Q: How can a small helical binder cover a surface where exposed leucines and tyrosines, which favor burial, lie beside charged groups that need water or a partner? The target is a Fur family ferric uptake regulator from Thermodesulfobium.

Target sequence: MRMTPQRKLIIDILKSTKSHPDALWIYQNAIKKMPRMGLGTVYRTLDQLERDGEIKRIDFKGIAHYDANVNVHPHLLCSKCGKIVDISDSYDLDIKNFDLKGFKVESINLDIIGICPECQSRKGES

Starting binder sequence: SLFDIYYHFFISIMDYFRRIGGENKELKEEMKEAAPEVKRIEKKSGDEKEREELIKKFDKLLDKVEEYIRSQQ

Predicted complex (target, then binder):
Amino acid sequence: MRMTPQRKLIIDILKSTKSHPDALWIYQNAIKKMPRMGLGTVYRTLDQLERDGEIKRIDFKGIAHYDANVNVHPHLLCSKCGKIVDISDSYDLDIKNFDLKGFKVESINLDIIGICPECQSRKGES
Amino acid sequence: SLFDIYYHFFISIMDYFRRIGGENKELKEEMKEAAPEVKRIEKKSGDEKEREELIKKFDKLLDKVEEYIRSQQ
Repeated sequence: MRMTPQRKLIIDILKSTKSHPDALWIYQNAIKKMPRMGLGTVYRTLDQLERDGEIKRIDFKGIAHYDANVNVHPHLLCSKCGKIVDISDSYDLDIKNFDLKGFKVESINLDIIGICPECQSRKGES
Repeated sequence: SLFDIYYHFFISIMDYFRRIGGENKELKEEMKEAAPEVKRIEKKSGDEKEREELIKKFDKLLDKVEEYIRSQQ
């Protein structure tokens, strides 16, 4: 896929953060640089970038989150607020003790779902 | 696919309205009415005319959402 100004801007926005933003956050930041950027263009561009392997998508609580780090790496996911946090940039998980049922392993993903410190401290919102 | 694109769009928009306090009730109701149509289209895989009409409907919703978001800047 050729590099358009829109694709470059969206990639640059994703590289500028580790917050695993959704498409609306990306859109709001994109229109600061390209005021005529359409919301539909952002969604379609993110879909193309993910299909091309240039970014990663993490679906959590019905929302798609995006990450410029395409290497497989572990995450903490908050079940209350939906935030996604990197544990590290990569991992080494030993699966030798698992019965893989004859599957050829292509990737391993680790997501730890819990409640973040901020959500733990907010009384009356549990 | 059509489901992936608009499903994530619908959920993200509803979450955005929740975060800012639900300031546009009329637009939120339009989004709520659209969700069953996404599921109906998903069940009728291969109906290109119905998919095309749904895309047009959601594109119009996108325009309204864009105007609202820009008015909050």

A: The starting minibinder, with 73 residues, lays helix 1 against target L24, L39, Y43 and I63, and helix 3 against Y27 and L39. All structures and binding effects here are computed from models, not measured. Each mutant is compared with the working design, the best so far.

Q: Binder S12 rests on target L24, while E66 touches Y27, G38 and L39 and hydrogen-bonds to the L39 backbone. Does the S12L, E66P mutant bind more tightly?

A: No, predicted binding is far weaker, with no reliable pose. Proline cannot make that side-chain hydrogen bond and may distort helix 3, though leucine could share the blame.

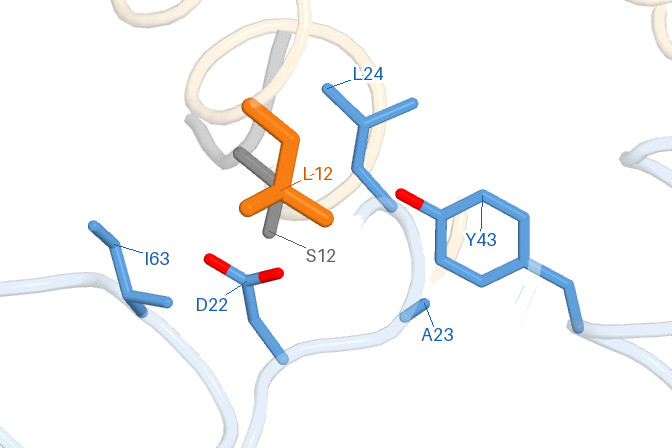
S12L near target D22, L24 and Y43, with the old side chain gray, the new orange and target residues blue. Dashes in these pictures mark polar contacts in a single prediction; the text goes by what most predictions agree on, which may be fewer bonds.

Q: Binder S1 grazes target R51, and Y16 lies against L24. With S1E and Y16R, is the complex more or less stable?

A: Less stable, the model suggests, and its geometry is uncertain. Arginine is probably a poorer cover for leucine than an aromatic ring.

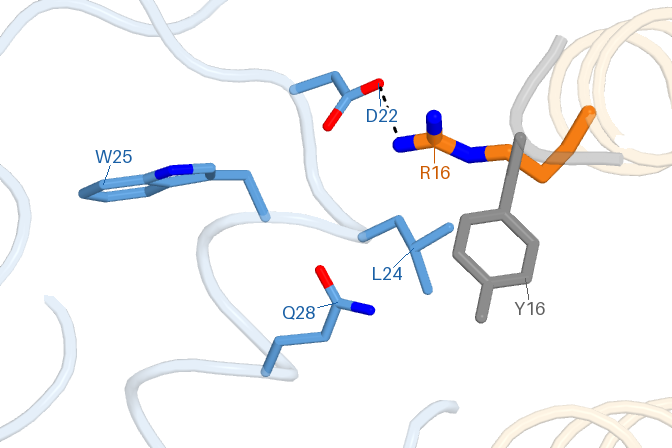
Y16R near target D22, L24, W25 and Q28.

Q: What happens with Y16I and L62A, at the binder's contacts with target L24 and L39, respectively?

A: Predicted binding weakens, and no dependable pose emerges. Both replacements are nonpolar but smaller, so they may leave gaps.

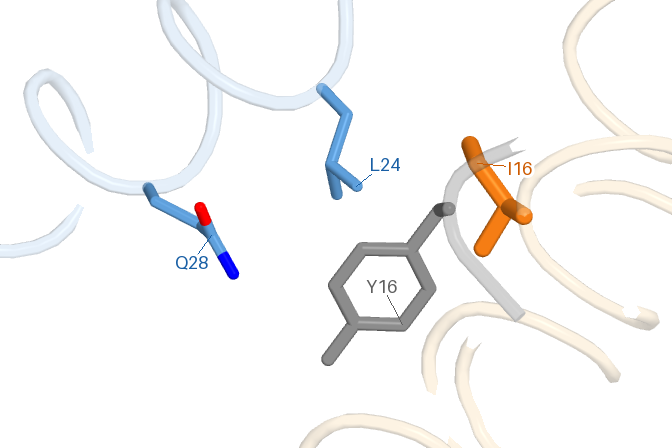
Y16I beside target L24 and Q28.

Q: Binder F9 sits against target L39 and Y43, and S12 against L24. Do F9V and S12D reduce binding?

A: No, they greatly increase predicted binding, and both enter the working design. V9 retains the Y43 contact. D12 touches L24 and Y43 and hydrogen-bonds to Y43, despite the like charge of target D22 nearby. The smaller valine may let the helix settle where that bond can form, but neither mutation is tested alone.

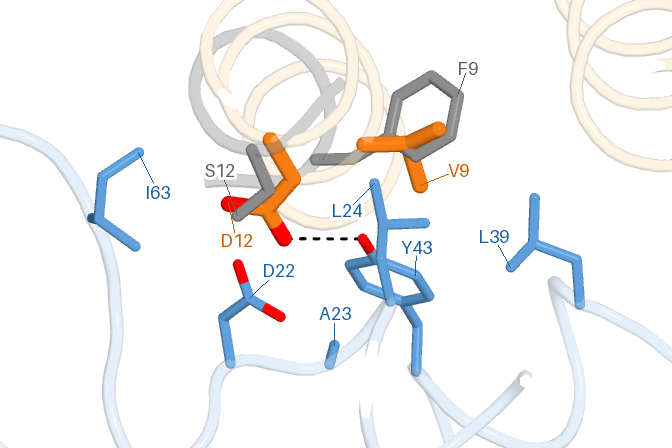
F9V and S12D among target D22, L24, L39 and Y43.

Q: Binder V9 now meets target Y43, and Y16 still covers L24. Might V9T with Y16R bind more poorly?

A: Yes, much poorer binding is expected, without a trustworthy pose. Both mutations put polar groups into what look like hydrophobic contacts.

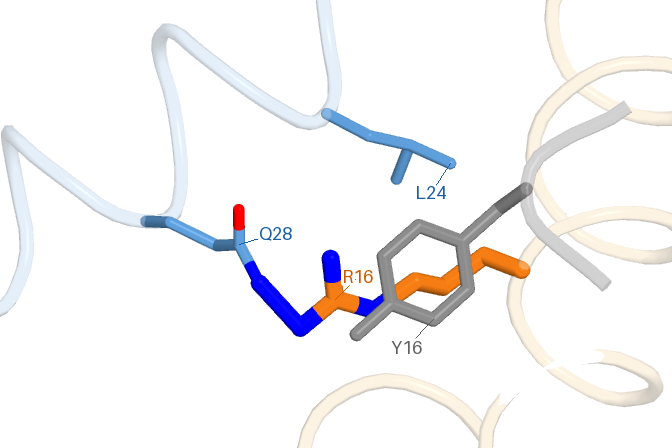
Y16R facing target L24 and Q28.

Q: Binder D12 hydrogen-bonds to target Y43, and E66 now does so to Y27 while touching L39. Does the D12L, E66M mutant bind more tightly?

A: No, it is predicted to bind far more weakly, and its placement is unclear. Losing both carboxylate bonds to tyrosine hydroxyls could explain this.

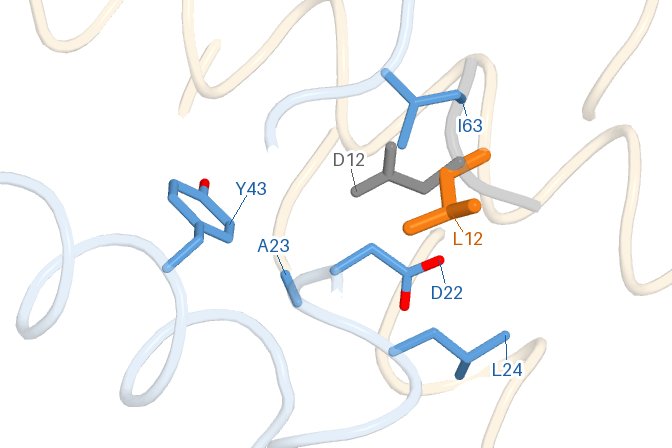
D12L near target D22, L24 and Y43.

Q: V9F and E66I alter the binder's contacts with target Y43 and with Y27 and L39. Is that complex more or less stable?

A: Far less stable by prediction, with no convincing pose. Isoleucine cannot hydrogen-bond to Y27, and the restored phenylalanine may crowd D12.

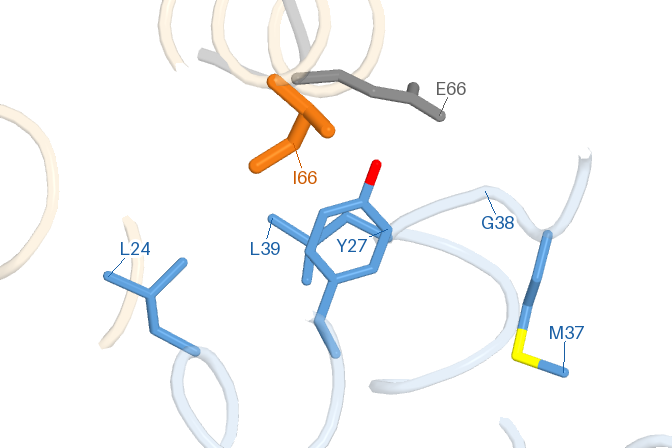
E66I near target Y27, G38 and L39.

Q: Binder H8 now touches target Y43 and hydrogen-bonds to R57, while D15 rests on I63 near D22. What happens with H8T and D15Y?

A: Predicted binding is roughly unchanged, so neither is adopted here. T8 reproduces the histidine's contacts, and Y15 still meets I63. Binder I5 gains contact with target D47, while binder R19 loses its salt bridge to D22, perhaps an even trade.

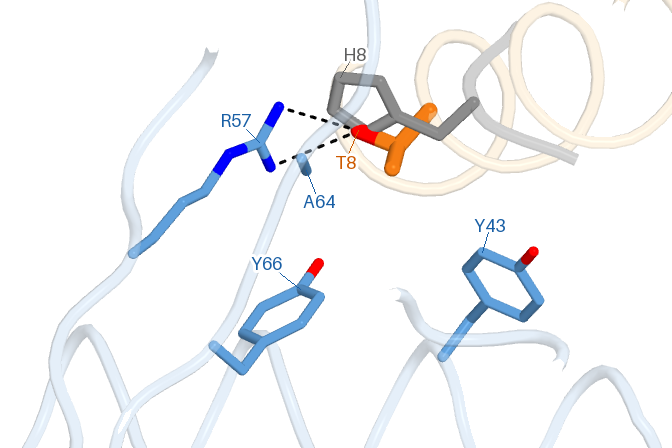
H8T among target Y43, R57, A64 and Y66.

Q: Binder D12 contacts target L24 and Y43 close to D22, and Y16 contacts L24. Do D12K and Y16T reduce binding?

A: Yes, sharply in the prediction, leaving the pose unresolved. Lysine might seem suited to D22, but it cannot accept a hydrogen bond from Y43, and threonine probably covers less of L24.

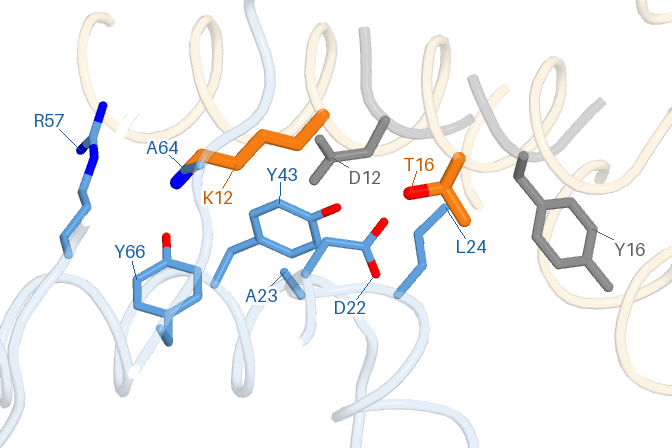
D12K and Y16T, laid onto the earlier design's pose, near target D22, L24 and Y43.

Q: Binder R19 pairs with target D22. R70 touches I31 and hydrogen-bonds to Y27 and the backbones of P35 and M37. Might R19Y with R70E bind more poorly?

A: Yes, far poorer binding is expected, with no settled pose. Tyrosine forfeits the salt bridge, and glutamate cannot donate hydrogen bonds to backbone carbonyls, as arginine presumably does.

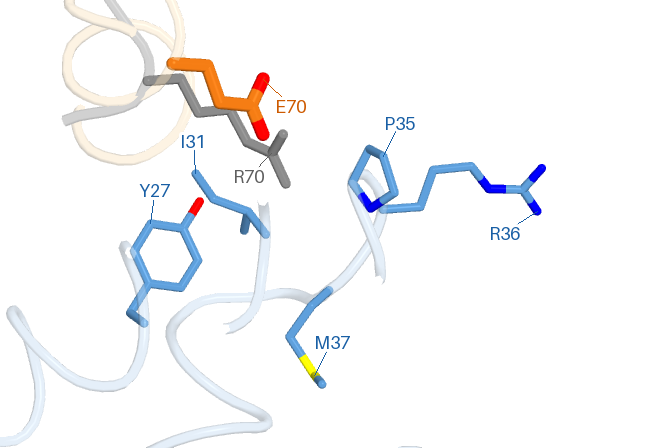
R70E near target Y27, I31, P35 and M37.

Q: Binder V9 touches target Y43, and I69 lies against Y27 and Q28. Does the V9L, I69Q mutant bind more tightly?

A: No, computed binding is much weaker and the pose is doubtful. Leucine may be too bulky, or glutamine too polar for its niche.

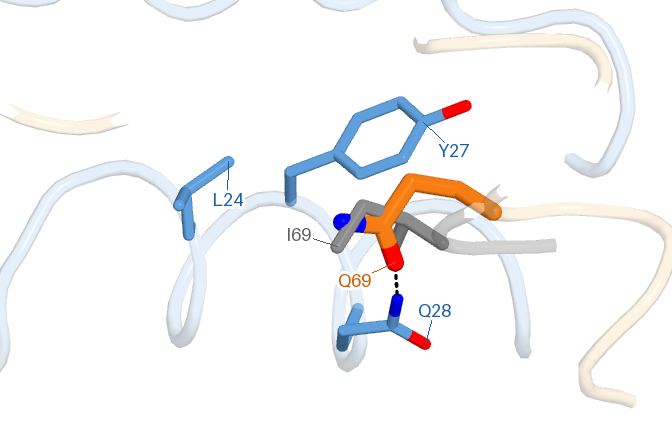
I69Q near target L24, Y27 and Q28.

Q: Binder H8 engages target Y43 and R57, while I11 only brushes G62 and I63. With H8T and I11R, is the complex more or less stable?

A: More stable, as modelled, and both join the working design. T8 again keeps the histidine's contacts. R11 forms a salt bridge with target D59 and hydrogen-bonds to the G62 backbone, although R57 is close. Since H8T brought no gain alongside D15Y, I11R is the likelier contributor.

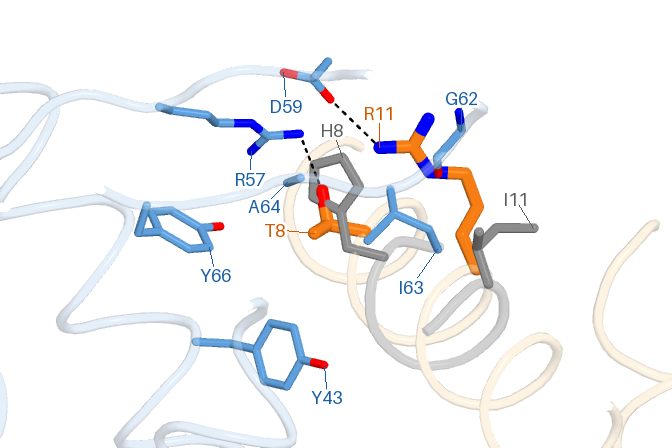
H8T and I11R near target Y43, R57, D59 and G62.

Q: Binder S1 skims target R51, and R70 engages Y27, I31, P35 and M37. What happens with S1K and R70K?

A: Predicted binding gets weaker. K1 finds no lasting partner. K70 keeps I31 and the P35 bond but loses those to Y27 and M37, suggesting that arginine's broad, branched tip matters beyond its charge.

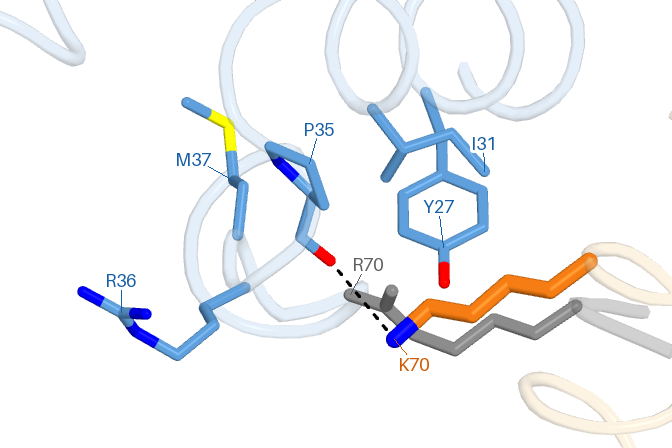
R70K near target Y27, I31, P35 and M37.

Q: Binder D4 has no consistent contact, and Q73 lightly touches target Q28 and I31. Do D4R and Q73M reduce binding?

A: No, predicted binding increases, and the working design takes both. R4 makes a salt bridge with target E50 and lies against R57 despite their like charges. M73 settles onto Q28 and I31. These gains at opposite ends of the interface apparently outweigh binder R11 losing its bonds to D59 and G62.

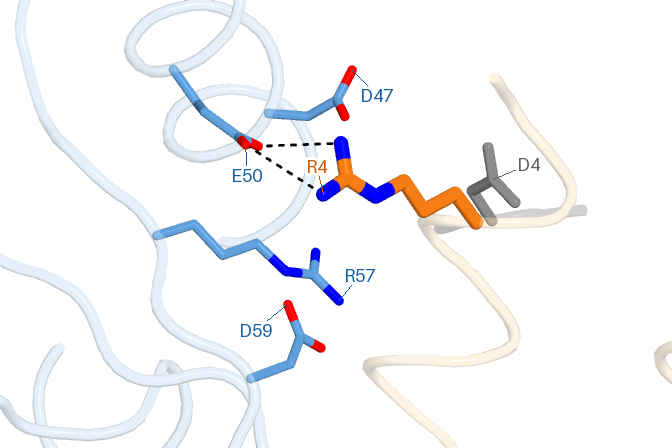
D4R among target D47, E50, R57 and D59.

Q: Binder R4 pairs with target E50, and R70 bonds to Y27, P35 and M37. Might R4N with R70F bind more poorly?

A: Yes, poorer binding is expected. N4 makes no stable contact, F70 only grazes I31, and binder E66 loses its hold on Y27. Both replacements probably lack the reach and bonding groups these sites favor.

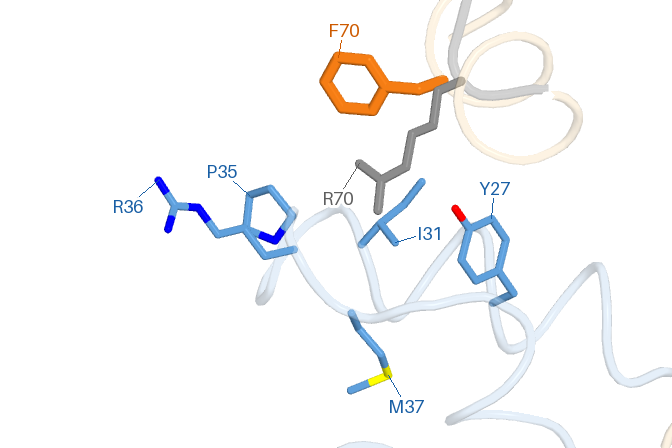
R70F near target Y27, I31, P35 and M37.

Q: Binder D12 hydrogen-bonds to target Y43, and E66 to Y27 and the L39 backbone. Does the D12E, E66L mutant bind more tightly?

A: No, predicted binding is far weaker, and no clear pose results. Leucine cannot make those bonds, and the longer acid at 12 may overshoot Y43.

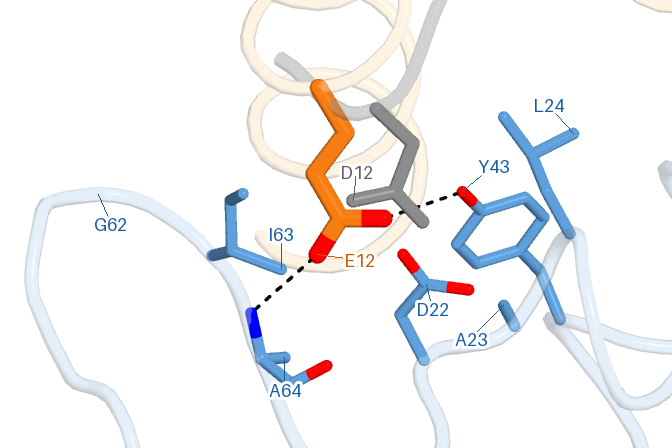
D12E near target D22, L24 and Y43.

Q: Binder R19 now just skirts target D22, while E66 spans Y27, G38 and L39. With R19L and E66N, is the complex more or less stable?

A: Less stable, according to the prediction. L19 has no persistent contact. N66 still hydrogen-bonds to Y27 but loses G38 and L39, probably because it is shorter. New contacts elsewhere, including a salt bridge from binder R4 to target D59, evidently do not compensate.

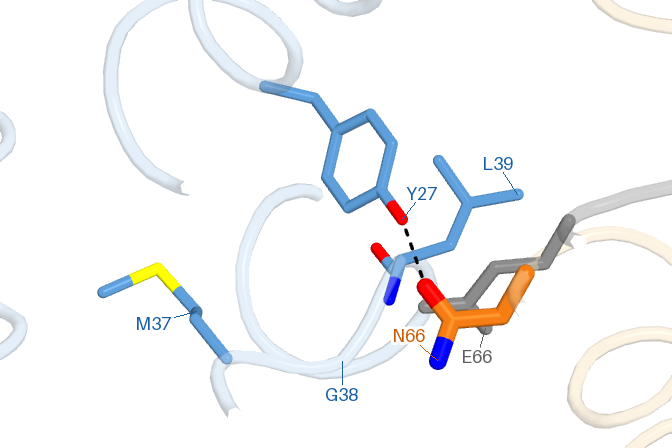
E66N near target Y27, G38 and L39.

Q: Which design is best overall?

A: The one carrying D4R, H8T, F9V, I11R, S12D and Q73M. It is predicted to bind far better than the start, with a confidently modelled interface.

Final binder sequence: SLFRIYYTVFRDIMDYFRRIGGENKELKEEMKEAAPEVKRIEKKSGDEKEREELIKKFDKLLDKVEEYIRSQM

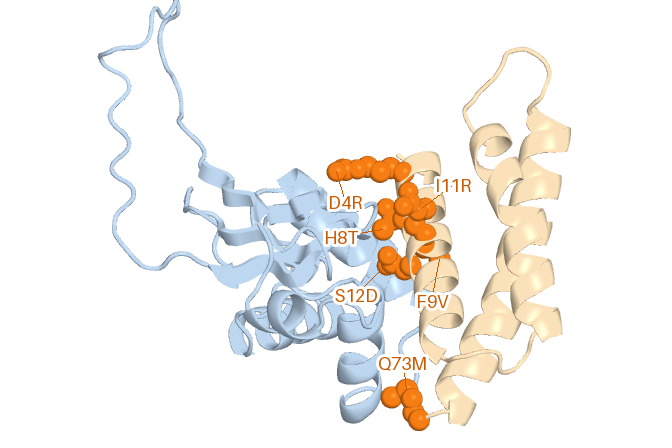
The whole final complex, target pale blue and binder pale orange, with side chains that differ from the start as orange spheres.

Q: What does this target want from a binder?

A: On binder helix 1, the predictions favor compact, nonpolar V9 and short, acidic D12 against target Y43, aromatic Y16 over L24, and a hydrogen-bonding residue at 8 for R57. Arginines at 4 and 11 suit the edge near E50 and G62.

On helix 3, they favor E66 reaching both target Y27 and the L39 backbone, and R70 bonding to Y27, P35 and M37. Nonpolar I69, and M73 just beyond the helix, cover L24, Q28 and I31.

They disfavor bulk or polarity at binder position 9, smaller or charged residues at 16, and replacing D12, E66 or R70, even with close chemical relatives. Because every mutation comes paired with another, these preferences at single positions remain inferences.